The target is a DUF3024 domain-containing protein from Bacteroidota, possibly a single domain of it.

Target sequence: MTEGKTIDFTEAQIKQFVESKRPPVEIRNKVDIGYTYNNNVLEIFEMRPRWNNPSEFIQSPIAKARYVKSKELWKLYWKRASGKWEAYDTETDIKGADQMLKVIGEDKYGCFWG

Starting minibinder: MEEAIRKIEDFIDRNIDKMNSNTVEVLRDLAGYLRAGNLEGFKDFIHIAAEYYGSLSRFAKELVREFLQ

Modelled complex:
Amino acid sequence: MTEGKTIDFTEAQIKQFVESKRPPVEIRNKVDIGYTYNNNVLEIFEMRPRWNNPSEFIQSPIAKARYVKSKELWKLYWKRASGKWEAYDTETDIKGADQMLKVIGEDKYGCFWG
Amino acid sequence: MEEAIRKIEDFIDRNIDKMNSNTVEVLRDLAGYLRAGNLEGFKDFIHIAAEYYGSLSRFAKELVREFLQ
């Protein structure tokens, strides 16, 4: 529920994080980074033209994060080469959006960015 | 060249358990450019990969650079 300021601090943090990962403006028509955030689920993805049909932009998933209200923590997932979302179990007790984004950005094990 | 394509595909097969889906797609796109004979597209994509994936996809950048040196 938005309050009198209509600021969603979690989404503002997400937007700032994603903006920091975007490439220079002059190459964004060749590769870019985007996200969706709704219903406590964040998905981050790469966007680029399809190699054999450049009029078509593809979205290639990088990371998913779900806020589990009952536990008051974020669960992270990465997408394996098989196409399956796998739980990122090496980091537990991720309570804040800032922690969640830091884990994705640091990518200790190369699961998200490679 | 068929040899370069095979090297990319063999690299994927050997490392697929360690790869995320985006990295596999990037490497398969590179093989696709070569299979189509689109060397300009291949070179442009390598340049973008080196520039873009530095801080974001180190695994893909390192693999592409190492594999294609």

All the structures and binding effects described here are computed predictions, and none has been measured.

## Trial 1: position 54

With G to P at binder position 54, predicted affinity rises. The glycine makes no steady contact, and the proline only grazes target W113 and G114, while binder E25 loses its salt bridge to target R48. The contacts hardly explain the gain, but proline may stiffen the start of helix 4. This design becomes the template for subsequent mutations.

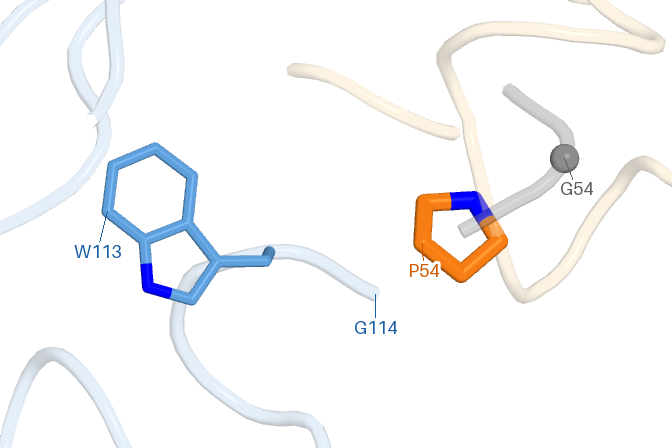
G to P at position 54 near target W113 and G114, with the old binder laid onto the new pose, the old side chain gray, the new one orange and target residues blue. In every panel, a dashed line is a polar contact in that particular model; some don't hold up in repeat predictions, and the text doesn't count them.

## Trial 2: positions 25 and 33

E to A at position 25, together with Y to R at position 33, is disfavored by the calculation. In helix 2, alanine cannot keep the glutamate's hydrogen bond to target S60, and binder D29 loses its salt bridge to target R48. Arginine still lies against target W51, but may suit it less than an aromatic ring. Either mutation could be responsible, and neither is kept.

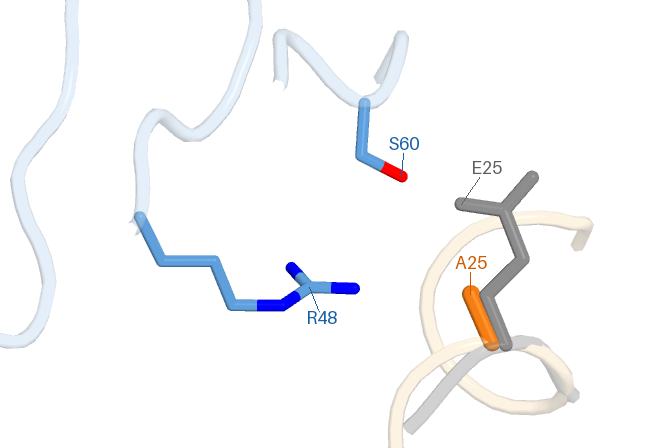
E to A at position 25, with target R48 and S60.

## Trial 3: position 21

S to K at position 21 leaves predicted binding about the same. This helix 2 residue hydrogen-bonds to target K79 backbone to backbone, which lysine does just as serine did. Its extra reach to target G83 brings no evident benefit, so the template keeps serine.

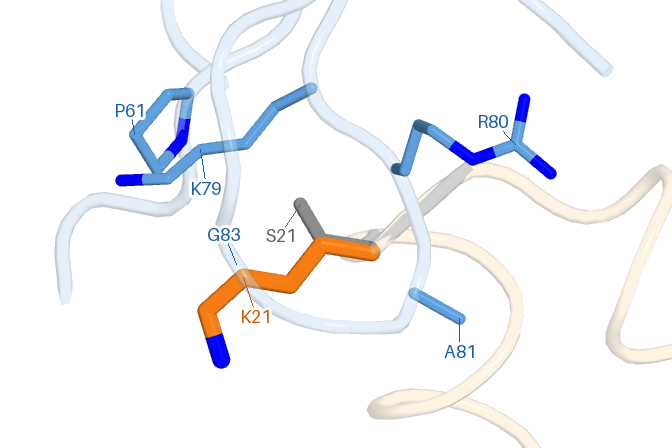
S to K at position 21, with target P61, K79, R80, A81 and G83.

## Trial 4: positions 33 and 52

Combining Y to A at position 33 with Y to V at position 52 is expected to hurt. Alanine largely uncovers target W51, and valine in helix 3 meets target V31 in place of P23, P24 and I27. Binder N22 also loses its hydrogen bonds to target E46, R48 and S60. New contacts with target R50 and W51 apparently fail to compensate, and the template retains both tyrosines.

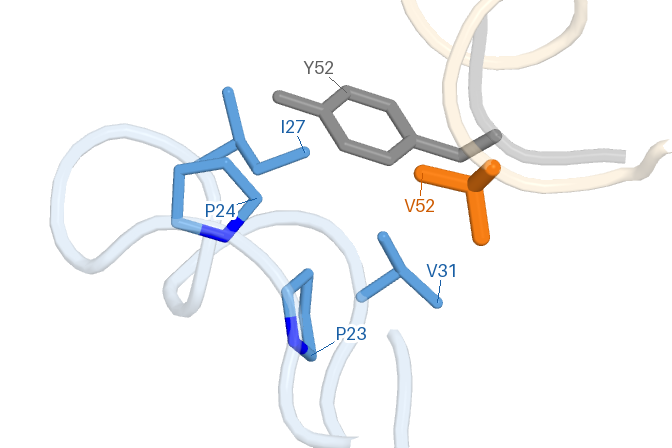
Y to V at position 52, with target P23, P24, I27 and V31.

## Trial 5: position 36

The prediction hardly moves with A to S at position 36. Both small side chains rest against target W51 from helix 2, and the added hydroxyl finds no target partner. Alanine stays.

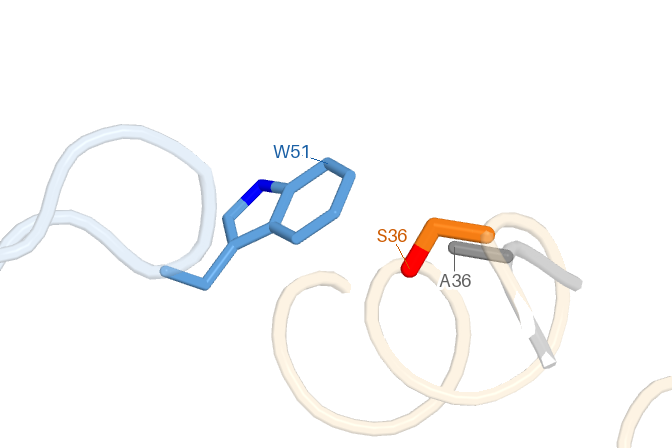
A to S at position 36, beside target W51.

## Trial 6: positions 17 and 21

D to T at position 17 plus S to A at position 21 comes out behind in the prediction. The backbone hydrogen bonds to target R80 and K79, respectively, both survive, so the contacts do not explain the decline. Losing a negative charge at the end of helix 1, near these basic residues, is one untested possibility. The pair is dropped.

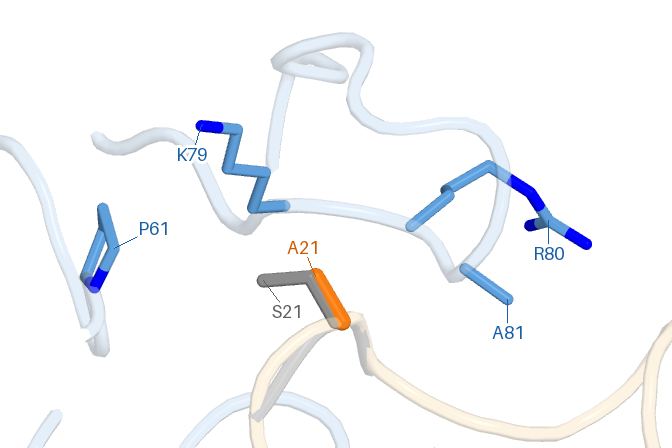
S to A at position 21, with target P61, K79, R80 and A81.

## Trial 7: position 44

D to E at position 44 is neutral in the calculation. The template's aspartate, in helix 3, has no steady contact, whereas the longer glutamate forms a salt bridge with target K30. Such a pair may gain little over its interactions with water, and the mutation is not adopted.

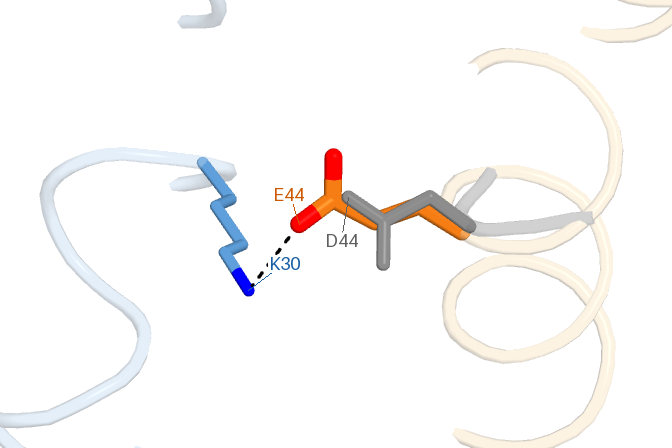
D to E at position 44, beside target K30.

## Trial 8: positions 18 and 53

K to R at position 18 with Y to H at position 53 is predicted to boost binding. Neither residue at 18 steadily touches the target. In the loop after helix 3, histidine keeps the tyrosine's hydrogen bond to target E46 with less bulk against it.

Binder E25 regains its bridge to target R48, Y52 trades target P24 for V31, and P54 settles against target W113 as S55 eases off G114. The smaller ring may allow this adjustment, though its effect is not isolated. Both mutations enter the template.

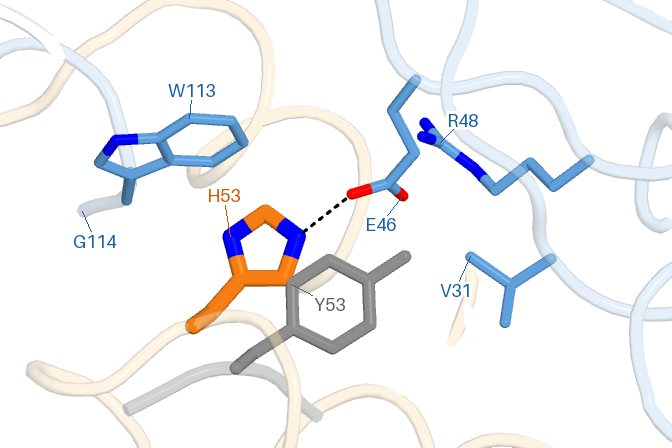
Y to H at position 53, with target V31, E46, R48, W113 and G114.

## Trial 9: positions 25 and 33

Predicted affinity falls sharply with E to N at position 25 and Y to R at position 33. The shorter, neutral asparagine gives up the salt bridge to target R48 and the hydrogen bond to S60. Arginine again contacts target W51, but adds positive charge to a helix facing R48. The pair may spoil both charge matching and aromatic contact, and it is discarded.

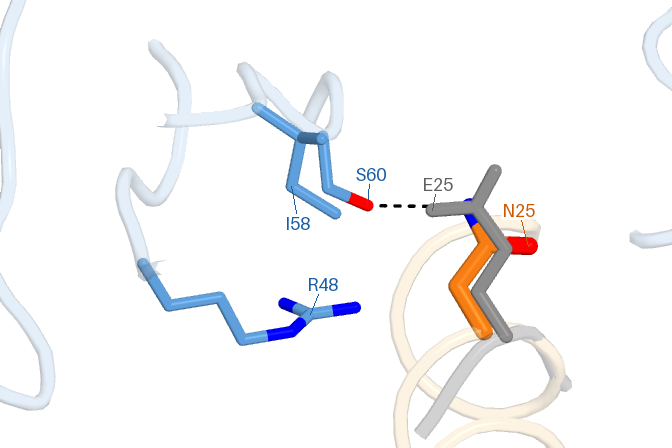
E to N at position 25, with target R48, I58 and S60.

## Trial 10: positions 19 and 55

M to Y at position 19 and S to Y at position 55 together come out far behind in the prediction. Residue 19, in the loop before helix 2, loses its backbone hydrogen bond to target A81. Y55 keeps the backbone bond to target G114 and adds contact with G110 and G114, but binder Y52 and P54 slip off target V31 and W113. A disturbed loop is a plausible cause, though either ring could contribute. The template is unchanged.

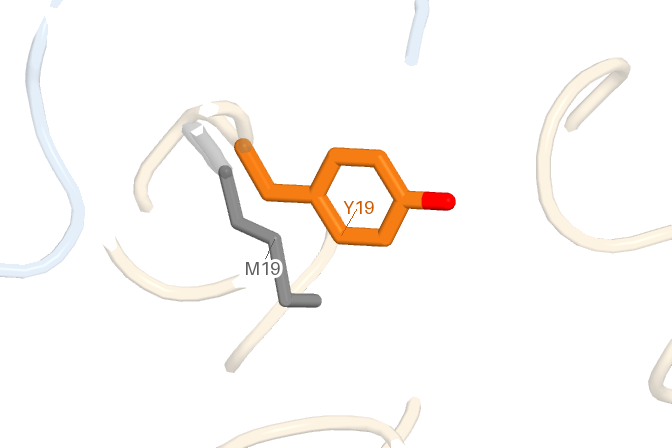
M to Y at position 19, with no target residue close enough to be drawn.

## Trial 11: position 21

S to Y at position 21 makes no real difference to predicted affinity. The backbone bond to target K79 persists, the ring reaches target P61 and G83, and binder N20 gains contact with target C111. Meanwhile, binder E25 loses its bonds to target R48 and S60, and P54 loses contact with W113. Gains and losses may cancel, and serine remains.

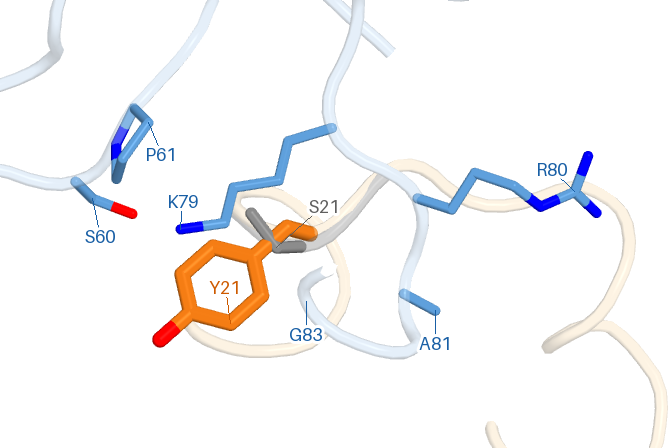
S to Y at position 21, with target S60, P61, K79, R80, A81 and G83.

## Trial 12: position 52

The calculation is indifferent to Y to F at position 52. Phenylalanine keeps the contacts with target P23 and V31 and adds target I33. This nonpolar patch seems to use the ring and have little need of the hydroxyl. The template keeps tyrosine.

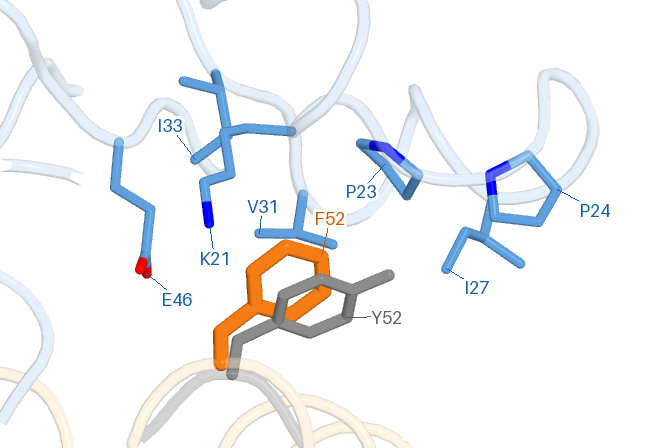
Y to F at position 52, with target residues including P23, P24, I27, V31 and I33.

## Trial 13: positions 18 and 36

R to I at position 18 alongside A to T at position 36 leaves predicted affinity level. Residue 18 still has no steady contact. Threonine meets target W51 more fully than this template's alanine, without evident reward, and neither mutation is carried forward.

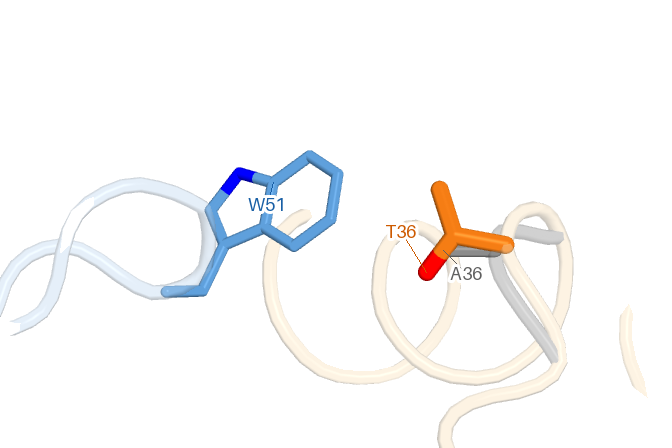
A to T at position 36, beside target W51.

## Trial 14: positions 23 and 45

T to N at position 23 with F to R at position 45 is favored by the calculation. Residue 23 only brushes target W113 and G114, before and after. In helix 3, arginine preserves the phenylalanine's contact with target R48 and adds a hydrogen bond to the backbone of target K30.

Binder S55 exchanges its backbone bond to target G114 for simple contact, while Y52 and P54 lose contact with target V31 and W113. The arginine's new bond is a plausible source of the gain, but the mutations are only tested together. Both join the template.

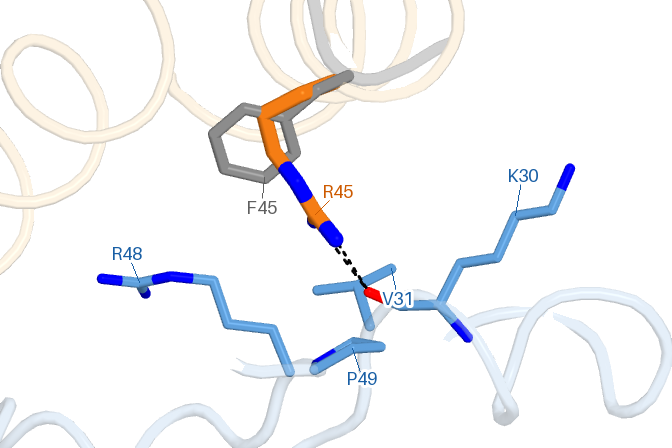
F to R at position 45, with target K30, V31, R48 and P49.

## Trial 15: positions 22 and 23

N to R at position 22 and N to Q at position 23 are jointly predicted to diminish binding. From early in helix 2, N22 hydrogen-bonds to target E46, R48 and S60. Arginine replaces this network with a salt bridge to E46, contact with I62 and a bond to the W113 backbone, while Q23 stays peripheral. A compact amide, both donor and acceptor, may suit this mixed polar site better. Both asparagines stay.

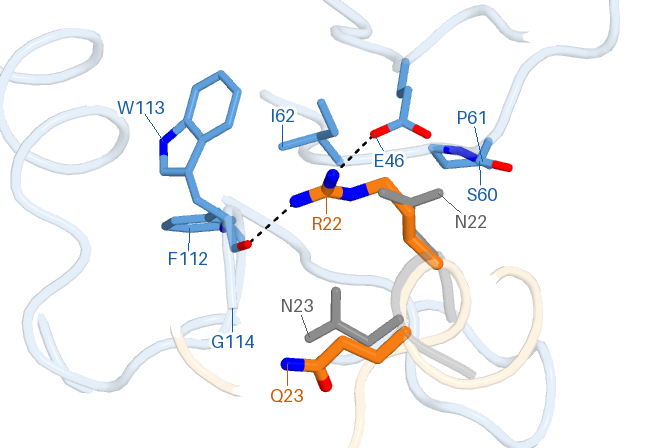
N to R at position 22 and N to Q at position 23, with target residues including E46, S60, I62, W113 and G114.

## Trial 16: position 16

Predicted binding holds steady with I to L at position 16. Either isomer gives helix 1 a nonpolar contact with target A81, so the branching seems unimportant. The template keeps isoleucine.

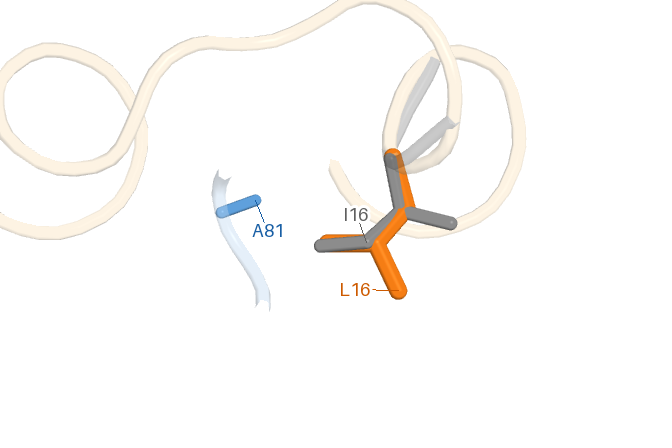
I to L at position 16, beside target A81.

## Trial 17: position 32

G to E at position 32 is expected neither to help nor to hurt. Glutamate extends from helix 2 onto target W51, which glycine scarcely reaches, and binder D44 gains contact with target K30. The extra contact brings no clear advantage, and glycine is retained.

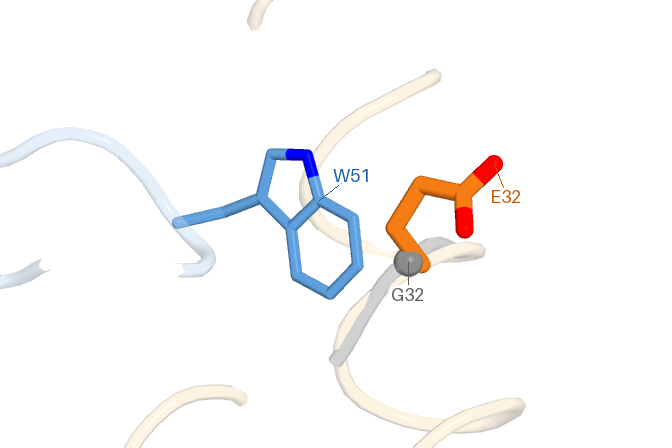
G to E at position 32, beside target W51.

## Trial 18: position 25

With E to Q at position 25, predicted affinity is essentially unchanged. Glutamine loses both the salt bridge to target R48 and the hydrogen bond to S60, so these appear dispensable here. That casts more suspicion on Y to R at position 33 in trials 2 and 9, although the shorter replacements at 25 may also have mattered. Glutamate stays.

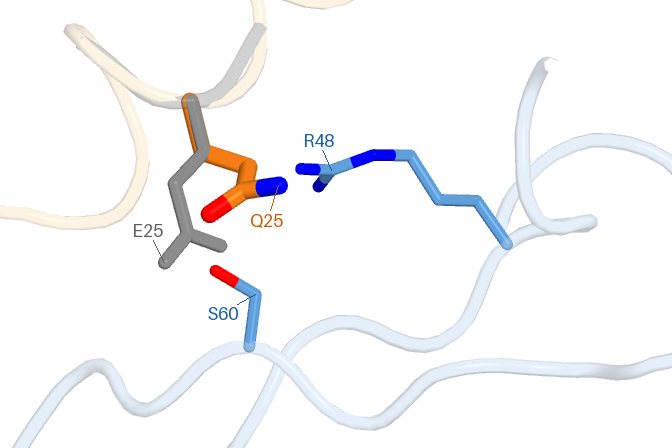
E to Q at position 25, with target R48 and S60.

## Trial 19: position 32

G to W at position 32 comes out even in the prediction. The large ring lies against target W51 where glycine offers almost nothing, yet fares no better than glutamate did. Covering more of W51 from here seems to add little, and the mutation is not kept.

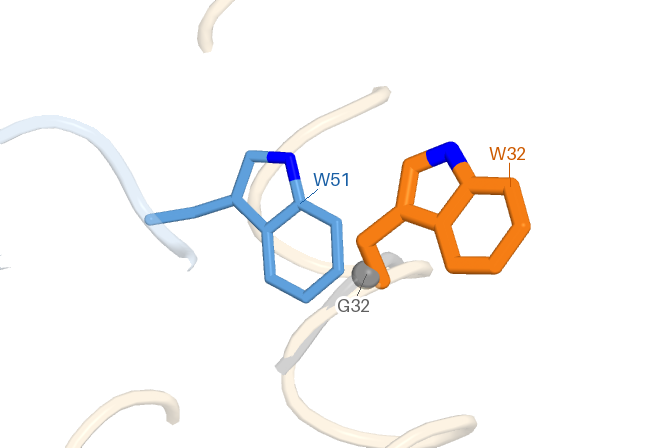
G to W at position 32, beside target W51.

## What the predictions favor

The best design is the template from trial 14, with far higher predicted affinity than the start and a confidently modelled interface. It carries K to R at position 18, T to N at 23, F to R at 45, Y to H at 53 and G to P at 54.

Final sequence: MEEAIRKIEDFIDRNIDRMNSNNVEVLRDLAGYLRAGNLEGFKDRIHIAAEYHPSLSRFAKELVREFLQ

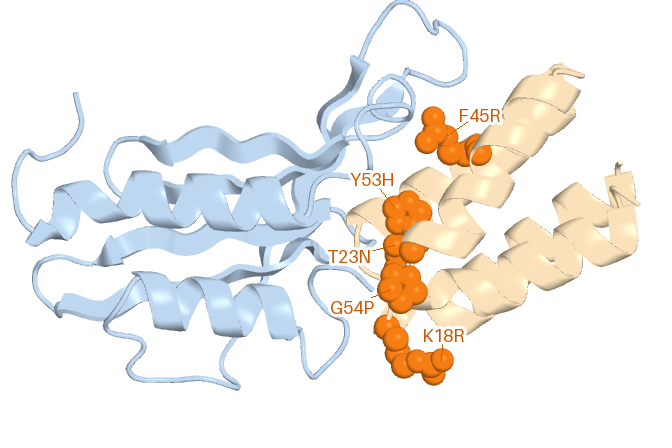
The final complex, with the target pale blue, the binder pale orange and the side chains that differ from the start as orange spheres.

The predictions favor preserving the backbone hydrogen bonds from binder positions 17, 19 and 21 to target R80, A81 and K79. Position 21 tolerates long or bulky side chains, and position 16 accepts isoleucine or leucine. Binder N20, never varied, lies against target W78 and bonds to the backbone of C111 and F112.

Around target E46, R48 and S60, the favored binder has asparagine at 22, histidine at 53 and aspartate at 29, with glutamate or glutamine at 25. It offers tyrosine at 33 to target W51, an aromatic ring at 52 to the patch around target P23, and I48 to target K30 and V31. Arginine at 45 bonds to the target's K30 backbone, and proline opens helix 4 at 54. Of the retained mutations, only that proline is shown to improve the prediction by itself.

The calculation disfavors designs that replace Y33, shrink Y52 to valine, put arginine at 22, pair threonine at 17 with alanine at 21, or place tyrosines at 19 and 55, though each was seen only in a double mutant. Added contact from positions 21, 32, 36 or 44 brings no clear predicted gain.